The starting design is a 68-residue minibinder that lays two helices against its target, a diguanylate cyclase from Burkholderia sp. PAMC 26561.

Target: MEAVRKPVVLRDVSERKISSDELTRLLTTDHLTGAMNRAHFFKVAEKEVARSKRSGKSLSFVMIDADHFKKINDTAGHQAGDKVLERIVAEARRSLRSIDVIARLGGEEFCLMLPGTSADGAALIAERIRATIEASRIDTAVGEQVVTVSLGCASLSHALASMHDLLAAADKSLYAAKAAGRNRVAD

Starting design: PRPKGQPPTEEEAAELERIQDQMVEISDAYKALLAEMKRNGESEASYARQAELLDEFLPLLARYQAYQ

The predicted pose of the binder on its target:
């Protein structure tokens, strides 16, 4: 028997323009920003924590929040807020490797997962992202806006041995960054 | 699973069709969920529903890919 044609039996999906890759992207990404979505991130991150524990390799999380995001929406409109979120992902990716992940966990909240990255390495990457976002300008209907982010880091350790531990620790550090005056990294 | 390079049995073809139909139904439910979240805001319930749809989708995708 020669090779079998794929797909062999397929309903007509031409009007829906459905392929398995398109459906996968729909269910795994945040379409505004292109970041990984919350549900998919939790699955990927849980597996990566387990893998890093087995191999003994470093793993770091960085929680990111847009400073004063509600005020941006209130004063410059929701389209401006959307551009801020898109810019955060675009600027973060400039500092990330292909194996690194950025996910959108909520409205203005993002998480990085950095395989093989130590606590010191994560702090350096987080500061690079912070500085790049601060230096960027976002064109909106009401003019250029300056935006900053606060960032909180946590790294896999004896004390932080699960995905939930890492997320909670990174979130606690993010809160400390906000409390210290925003526009900074805390770890 | 059958050896690659052979046509699927009638049973395999019917299962592939069911898998494709289920994947489309999940994607439609997910699009509807996204539209609701845009109107009414995000909640723990909406996040849980997203996770449920993804949990249903990924095993079907893996089965679909095995027929490729």
């Amino acid at each position: 028997m020669e090779a079998v044609r794929k797909p062999v039996v397929l309903r007509d999906v031409s009007e829906r323009k459905i392929s398995s890759d398109e459906l996968t992207r729909l269910l795994t990404t945040d379409h505004l920003t292109g970041a990984m979505n919350r549900a998919h991130f939790f699955k990927v991150a849980e597996k990566e924590v387990a893998r890093s524990k087995r191999s003994g390799k470093s793993l770091s999380f960085v929680m990111i929040d847009a400073d004063h995001f509600k005020k941006i929406n209130d004063t410059a409109g929701h389209q401006a807020g959307d551009k801020v979120l898109e810019r955060i992902v675009a600027e973060a990716r400039r500092s990330l490797r292909s194996i690194d992940v950025i996910a959108r966990l909520g409205g203005e909240e993002f998480c990085l997962m950095l395989p093989g990255t130590s606590a010191d390495g994560a702090a350096l990457i987080a500061e690079r992202i912070r500085a790049t976002i601060e230096a960027s300008r976002i064109d909106t209907a009401v003019g250029e806006q300056v935006v900053t982010v606060s960032l909180g880091c946590a790294s896999l350790s004896h004390a932080l041995a699960s995905m939930h531990d890492l997320l909670a620790a990174a979130d606690k550090s993010l809160y400390a960054a906000k409390a210290a005056g925003r526009n900074r990294v805390a770890d | 699973p059958r050896p690659k390079g052979q046509p699927p049995t009638e049973e395999e073809a019917a299962e592939l069709e069911r898998i494709q139909d289920q994947m489309v139904e999940i994607s439609d439910a997910y699009k509807a969920l996204l539209a609701e979240m845009k109107r009414n805001g995000e909640s723990e319930a909406s996040y849980a529903r997203q996770a449920e749809l993804l949990d249903e989708f990924l095993p079907l995708l893996a089965r679909y890919q095995a027929y490729q």

From the binder's first helix, Met23, Tyr30 and Lys31 cover the target's Leu23, Leu26 and Leu27, while Asp21 forms a salt bridge with target Arg11. From the second, Leu54, Phe57, Leu61 and Tyr64 line a surface spanning target Ser20, Thr24, Leu27 and His40, and Asp55 pairs with target Lys43.

All structures and binding effects here come from computation, with outcomes judged by an interface score rather than an experiment. Each step makes one or more swaps in the parent sequence, the best design so far, and is compared with it.

## Step 1: L54S

Binder Leu54, in the second helix, nestles among target Leu27, Ala39, His40 and Lys43. Can a small polar side chain do that job?

Result: L54S comes out far behind in the prediction and is dropped. No reliable binding pose emerges. Serine probably leaves unfilled a largely nonpolar space that leucine occupied.

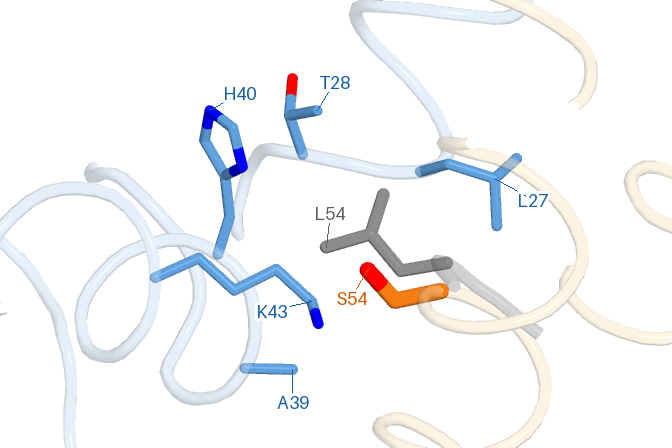
L54S near target Leu27, Ala39, His40 and Lys43, with the old side chain gray, the new one orange and target residues blue. Each close-up shows one of several predicted models, with close polar atoms joined by dashes; a bond that most other predictions lack is treated as absent in the text.

## Step 2: A13N

Binder Ala13, early in the first helix, has no consistent partner on the target. What does an amide do here?

Result: A13N scores about level, so the parent sequence stays. The pose shifts and Asn13 grazes target Lys6, apparently too lightly to matter.

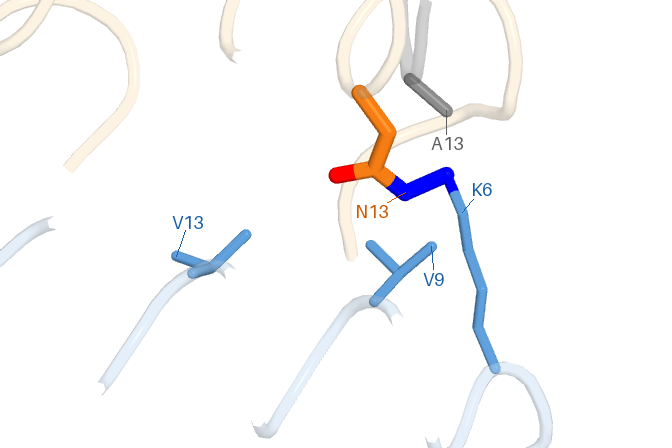
A13N near target Lys6, Val9 and Val13.

## Step 3: A13M + L58W

Binder Ala13 makes no lasting contact, while Leu58, in the second helix, rests against target Lys43. How does added bulk at both fare?

Result: The pair is a far poorer predicted binder, with no dependable pose, and is discarded. Tryptophan may crowd the region around target Lys43, though methionine's share cannot be separated out.

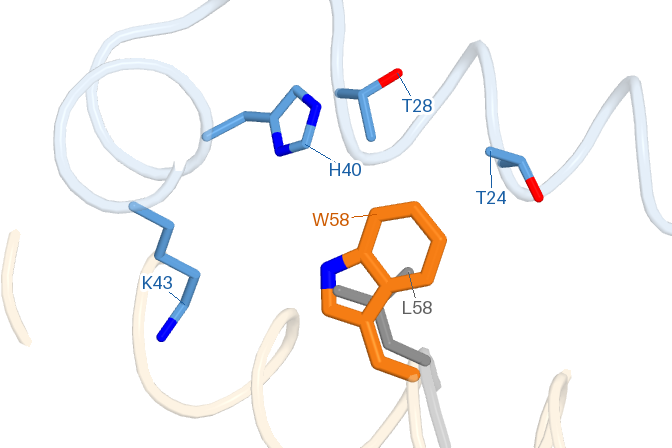
L58W near target Thr24, Thr28, His40 and Lys43.

## Step 4: P7A + Y30R

Binder Pro7, in the N-terminal loop, has no regular target contact. Tyr30, in the first helix, covers target Leu26 and Leu27 and hydrogen-bonds to Asn37. What follows from alanine and arginine in their places?

Result: By the score, this variant is far inferior, and neither swap is kept. Its placement is uncertain. Trading an aromatic ring for a charge beside two leucines is the likelier cause, but neither swap is tested alone.

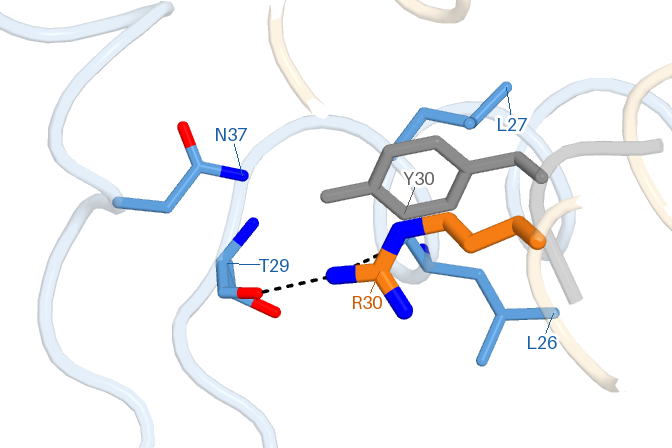
Y30R near target Leu26, Leu27 and Asn37.

## Step 5: P7W + A51V

Binder Pro7 is essentially free of the target, and Ala51, in the second helix, just brushes target Ala39. What do larger nonpolar side chains bring?

Result: The prediction puts the pair far behind, without a trustworthy pose, and it is set aside. Valine branches close to the backbone and might obstruct the helix's approach, although the loop tryptophan could also contribute.

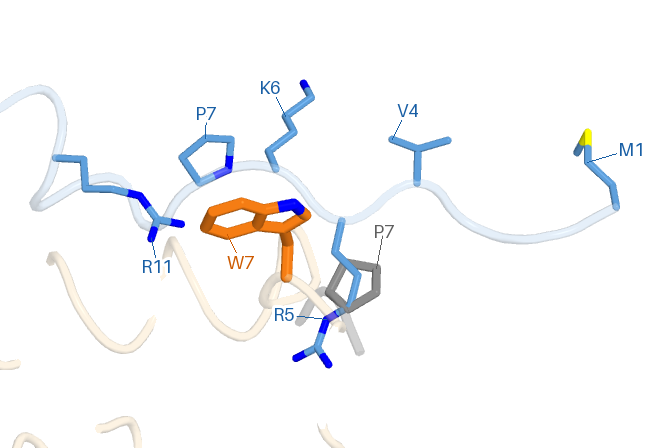
P7W near target Val4, Arg5, Lys6 and Arg11.

## Step 6: K31Y + L34K

In the binder's first helix, Lys31 lies against target Leu26, and Leu34 lightly meets Leu26 and His31. What if the charge moves a turn along and a ring takes its place?

Result: Predicted binding is far poorer, and the parent sequence stands. No pose is convincing. Lysine at 34 might disturb the binder's own packing, or tyrosine might fit badly against target Leu26; the pair cannot tell us which.

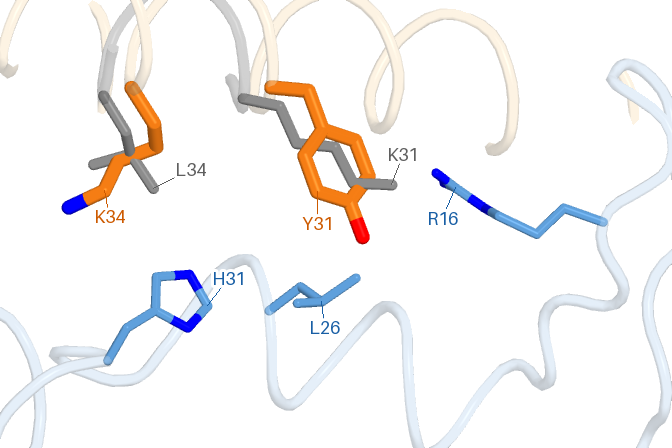
K31Y + L34K near target Arg16, Leu26 and His31.

## Step 7: A51I

Binder Ala51 makes only glancing contact with target Ala39. How does isoleucine fare as the sole swap?

Result: A51I is inferior by the score and is not retained. The model finds no secure placement. Together with the valine in step 5, this suggests little room for a branched side chain here.

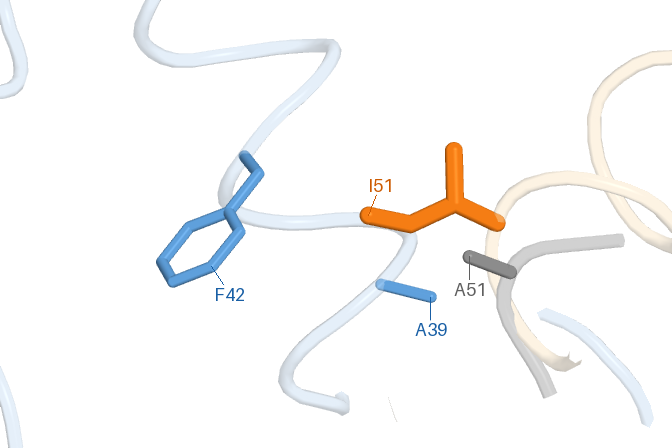
A51I near target Ala39 and Phe42.

## Step 8: E42D

Binder Glu42, in the loop between the helices, skims target Gly106 and Gly107. Does shortening the acid matter?

Result: The prediction is essentially unchanged, and Glu42 stays. Asp42 has no persistent target contact, which suggests the original touch contributes little.

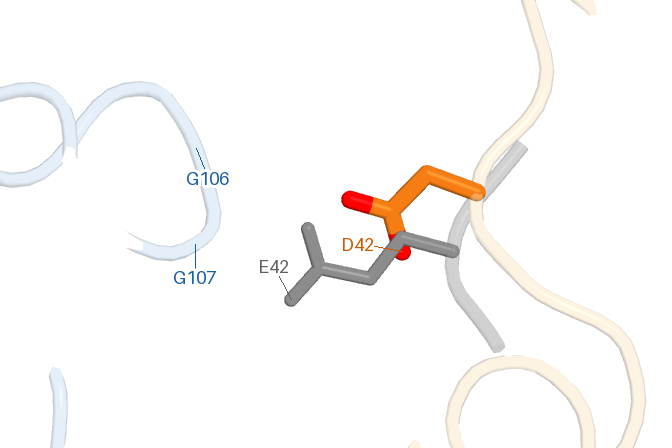
E42D near target Gly106 and Gly107.

## Step 9: P7K

Binder Pro7 holds no steady contact from its loop. What does a flexible, positive side chain do there?

Result: P7K roughly ties with the parent sequence, which is retained. Lys7 only brushes target Arg5. Proline thus seems dispensable, which casts suspicion on the partner swaps in steps 4 and 5 without proving that alanine or tryptophan is harmless.

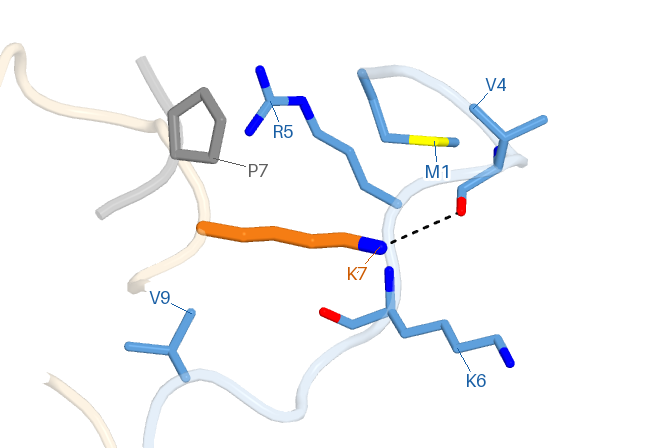
P7K near target Val4, Arg5 and Lys6.

## Step 10: S27W

Binder Ser27, in the first helix, lightly touches target Leu23, Leu26 and Leu27. How does tryptophan suit these nonpolar neighbors?

Result: S27W is a much poorer predicted binder and is rejected. It yields no credible pose. The chemistry matches, but the space is probably too tight for a double ring.

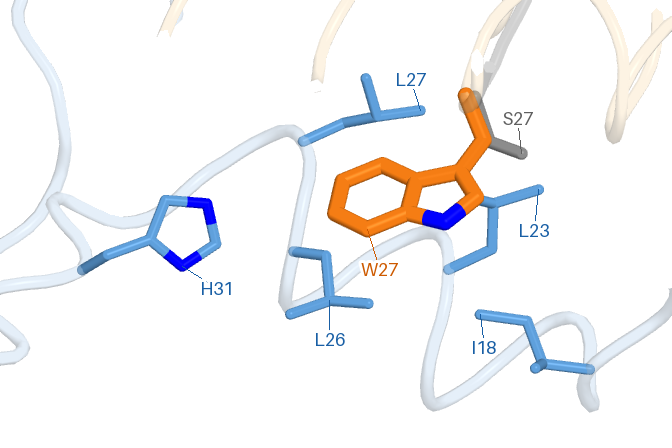
S27W near target Leu23, Leu26 and Leu27.

## Step 11: R2H + Y47K

Binder Arg2, near the N-terminus, has no stable target partner, while Tyr47, in the second helix, leans on target Arg38. What happens with histidine and lysine?

Result: This pair falls far behind in the prediction and goes no further. Its pose is unresolved. Lysine would replace a ring with a like charge beside target Arg38, a plausible cause, although R2H cannot be excluded.

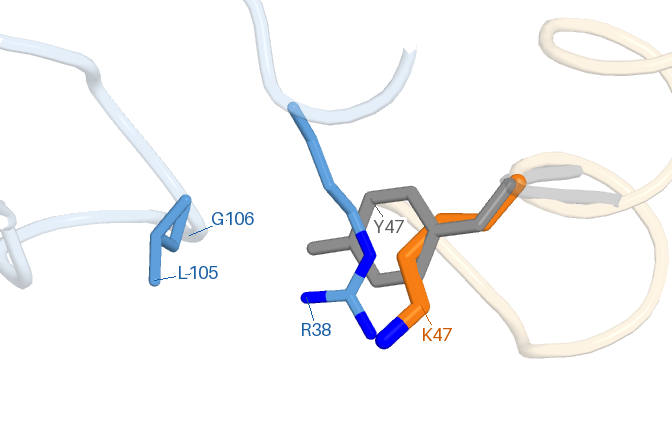
Y47K near target Arg38, Leu105 and Gly106, with the variant laid onto the earlier design's pose.

## Step 12: P8Y

Binder Pro8, in the N-terminal loop, makes no sustained target contact. What does an aromatic ring change?

Result: P8Y comes out ahead in the prediction and becomes the parent sequence. The pose shifts, and Tyr8 settles against target Val13. Binder Pro7, Glu10 and Ala13 also gain contacts, with target Leu10, Val9 and Arg11 respectively. The benefit may come from this broader engagement of the target's loop as much as from the ring itself.

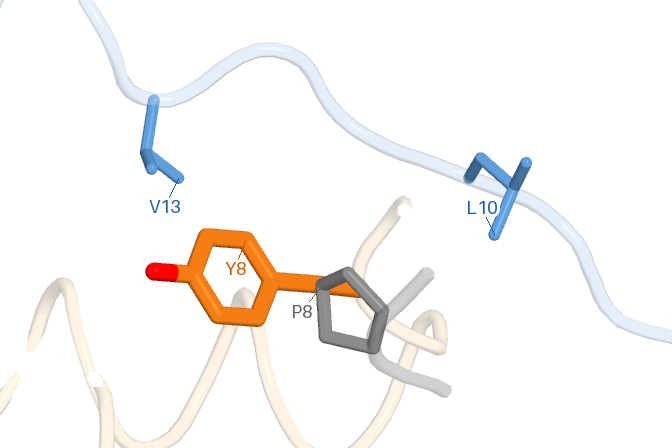
P8Y near target Leu10 and Val13, with the old binder laid onto the new pose.

## Step 13: Y30W + F57Y

Binder Tyr30 has been covering target Leu26 and Leu27 and hydrogen-bonding to Asn37. Phe57, in the second helix, sits against target Leu23, Thr24 and Leu27. How do different aromatics compare?

Result: The pair is superior by the score, and both swaps are carried forward. Trp30 still covers both leucines but hydrogen-bonds to the backbone of target Leu26 instead of Asn37. Tyr57 keeps phenylalanine's packing and adds hydrogen bonds to the side chain and backbone of target Thr24. Preserving nonpolar contact while satisfying nearby polar groups probably helps, though neither swap can be credited alone.

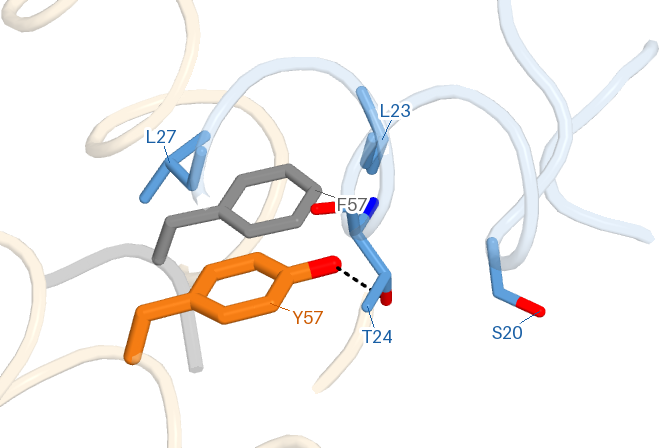
F57Y near target Ser20, Leu23, Thr24 and Leu27.

## Step 14: V24Q

Binder Val24, in the first helix, only grazes target Leu23. What does a longer, polar side chain do?

Result: V24Q gives a better predicted binder and joins the parent sequence. Gln24 lightly meets target Ile18, while binder Leu61 loses its packing against target Thr24. These contacts do not explain the gain. Glutamine generally suits helices better than valine, which may contribute.

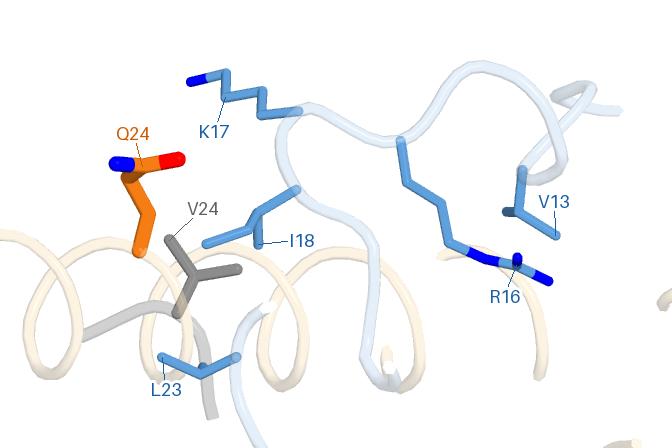
V24Q near target Arg16, Ile18 and Leu23.

## Step 15: Q6R

Binder Gln6, in the N-terminal loop, has no settled target contact. Does a positive charge there make a difference?

Result: Predicted binding is about the same, so Gln6 remains. Arg6 finds no regular partner either. Binder Tyr8 and Gln20 lose their contacts with target Val13 and Arg16 respectively, suggesting that this edge can rearrange at little cost.

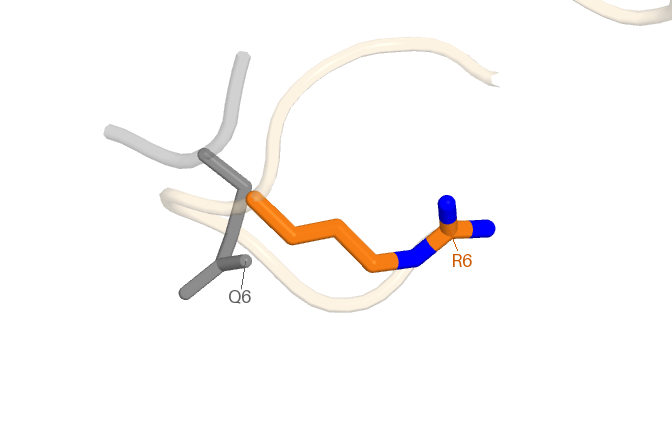
Q6R, with no target residue close enough to be drawn.

## What this target wants from a binder

The best design overall carries P8Y + V24Q + Y30W + F57Y. It comes out far ahead of the start in the prediction, with a confidently modelled interface.

Final design: PRPKGQPYTEEEAAELERIQDQMQEISDAWKALLAEMKRNGESEASYARQAELLDEYLPLLARYQAYQ

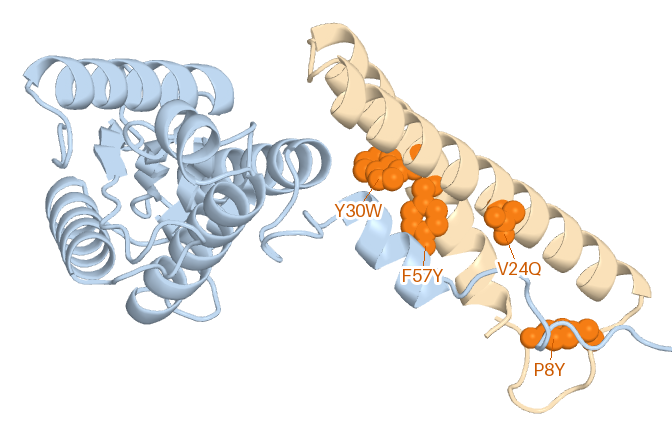
The whole final complex, with the target pale blue, the binder pale orange and side chains that differ from the start as orange spheres.

The predictions favor close, nonpolar coverage of target Leu23, Leu26 and Leu27. Binder Leu54 fills the space between target Leu27 and His40, while Met23 and Lys31 cover Leu23 and Leu26. At binder positions 30 and 57, the favored combination is tryptophan and tyrosine, rings that both pack and hydrogen-bond.

Around this center, the modelled interface keeps binder Tyr47 against target Arg38 and Leu58 against Lys43. Binder Asp55 and Glu17 form salt bridges with target Lys43 and Arg11 respectively, though neither acid is tested by a swap. Tyrosine at binder position 8 is favored, probably for engaging the target's N-terminal loop, as is glutamine at 24, for less clear reasons.

The predictions argue against shrinking binder Leu54 to serine and against bulk at Ser27 or Ala51, where a light touch seems to mean little spare room. With less certainty, since the swaps come in pairs, they disfavor positive charges at binder positions 30, 34 and 47, tyrosine at 31 and tryptophan at 58. The single swaps at peripheral binder positions 6, 7, 13 and 42 make little predicted difference.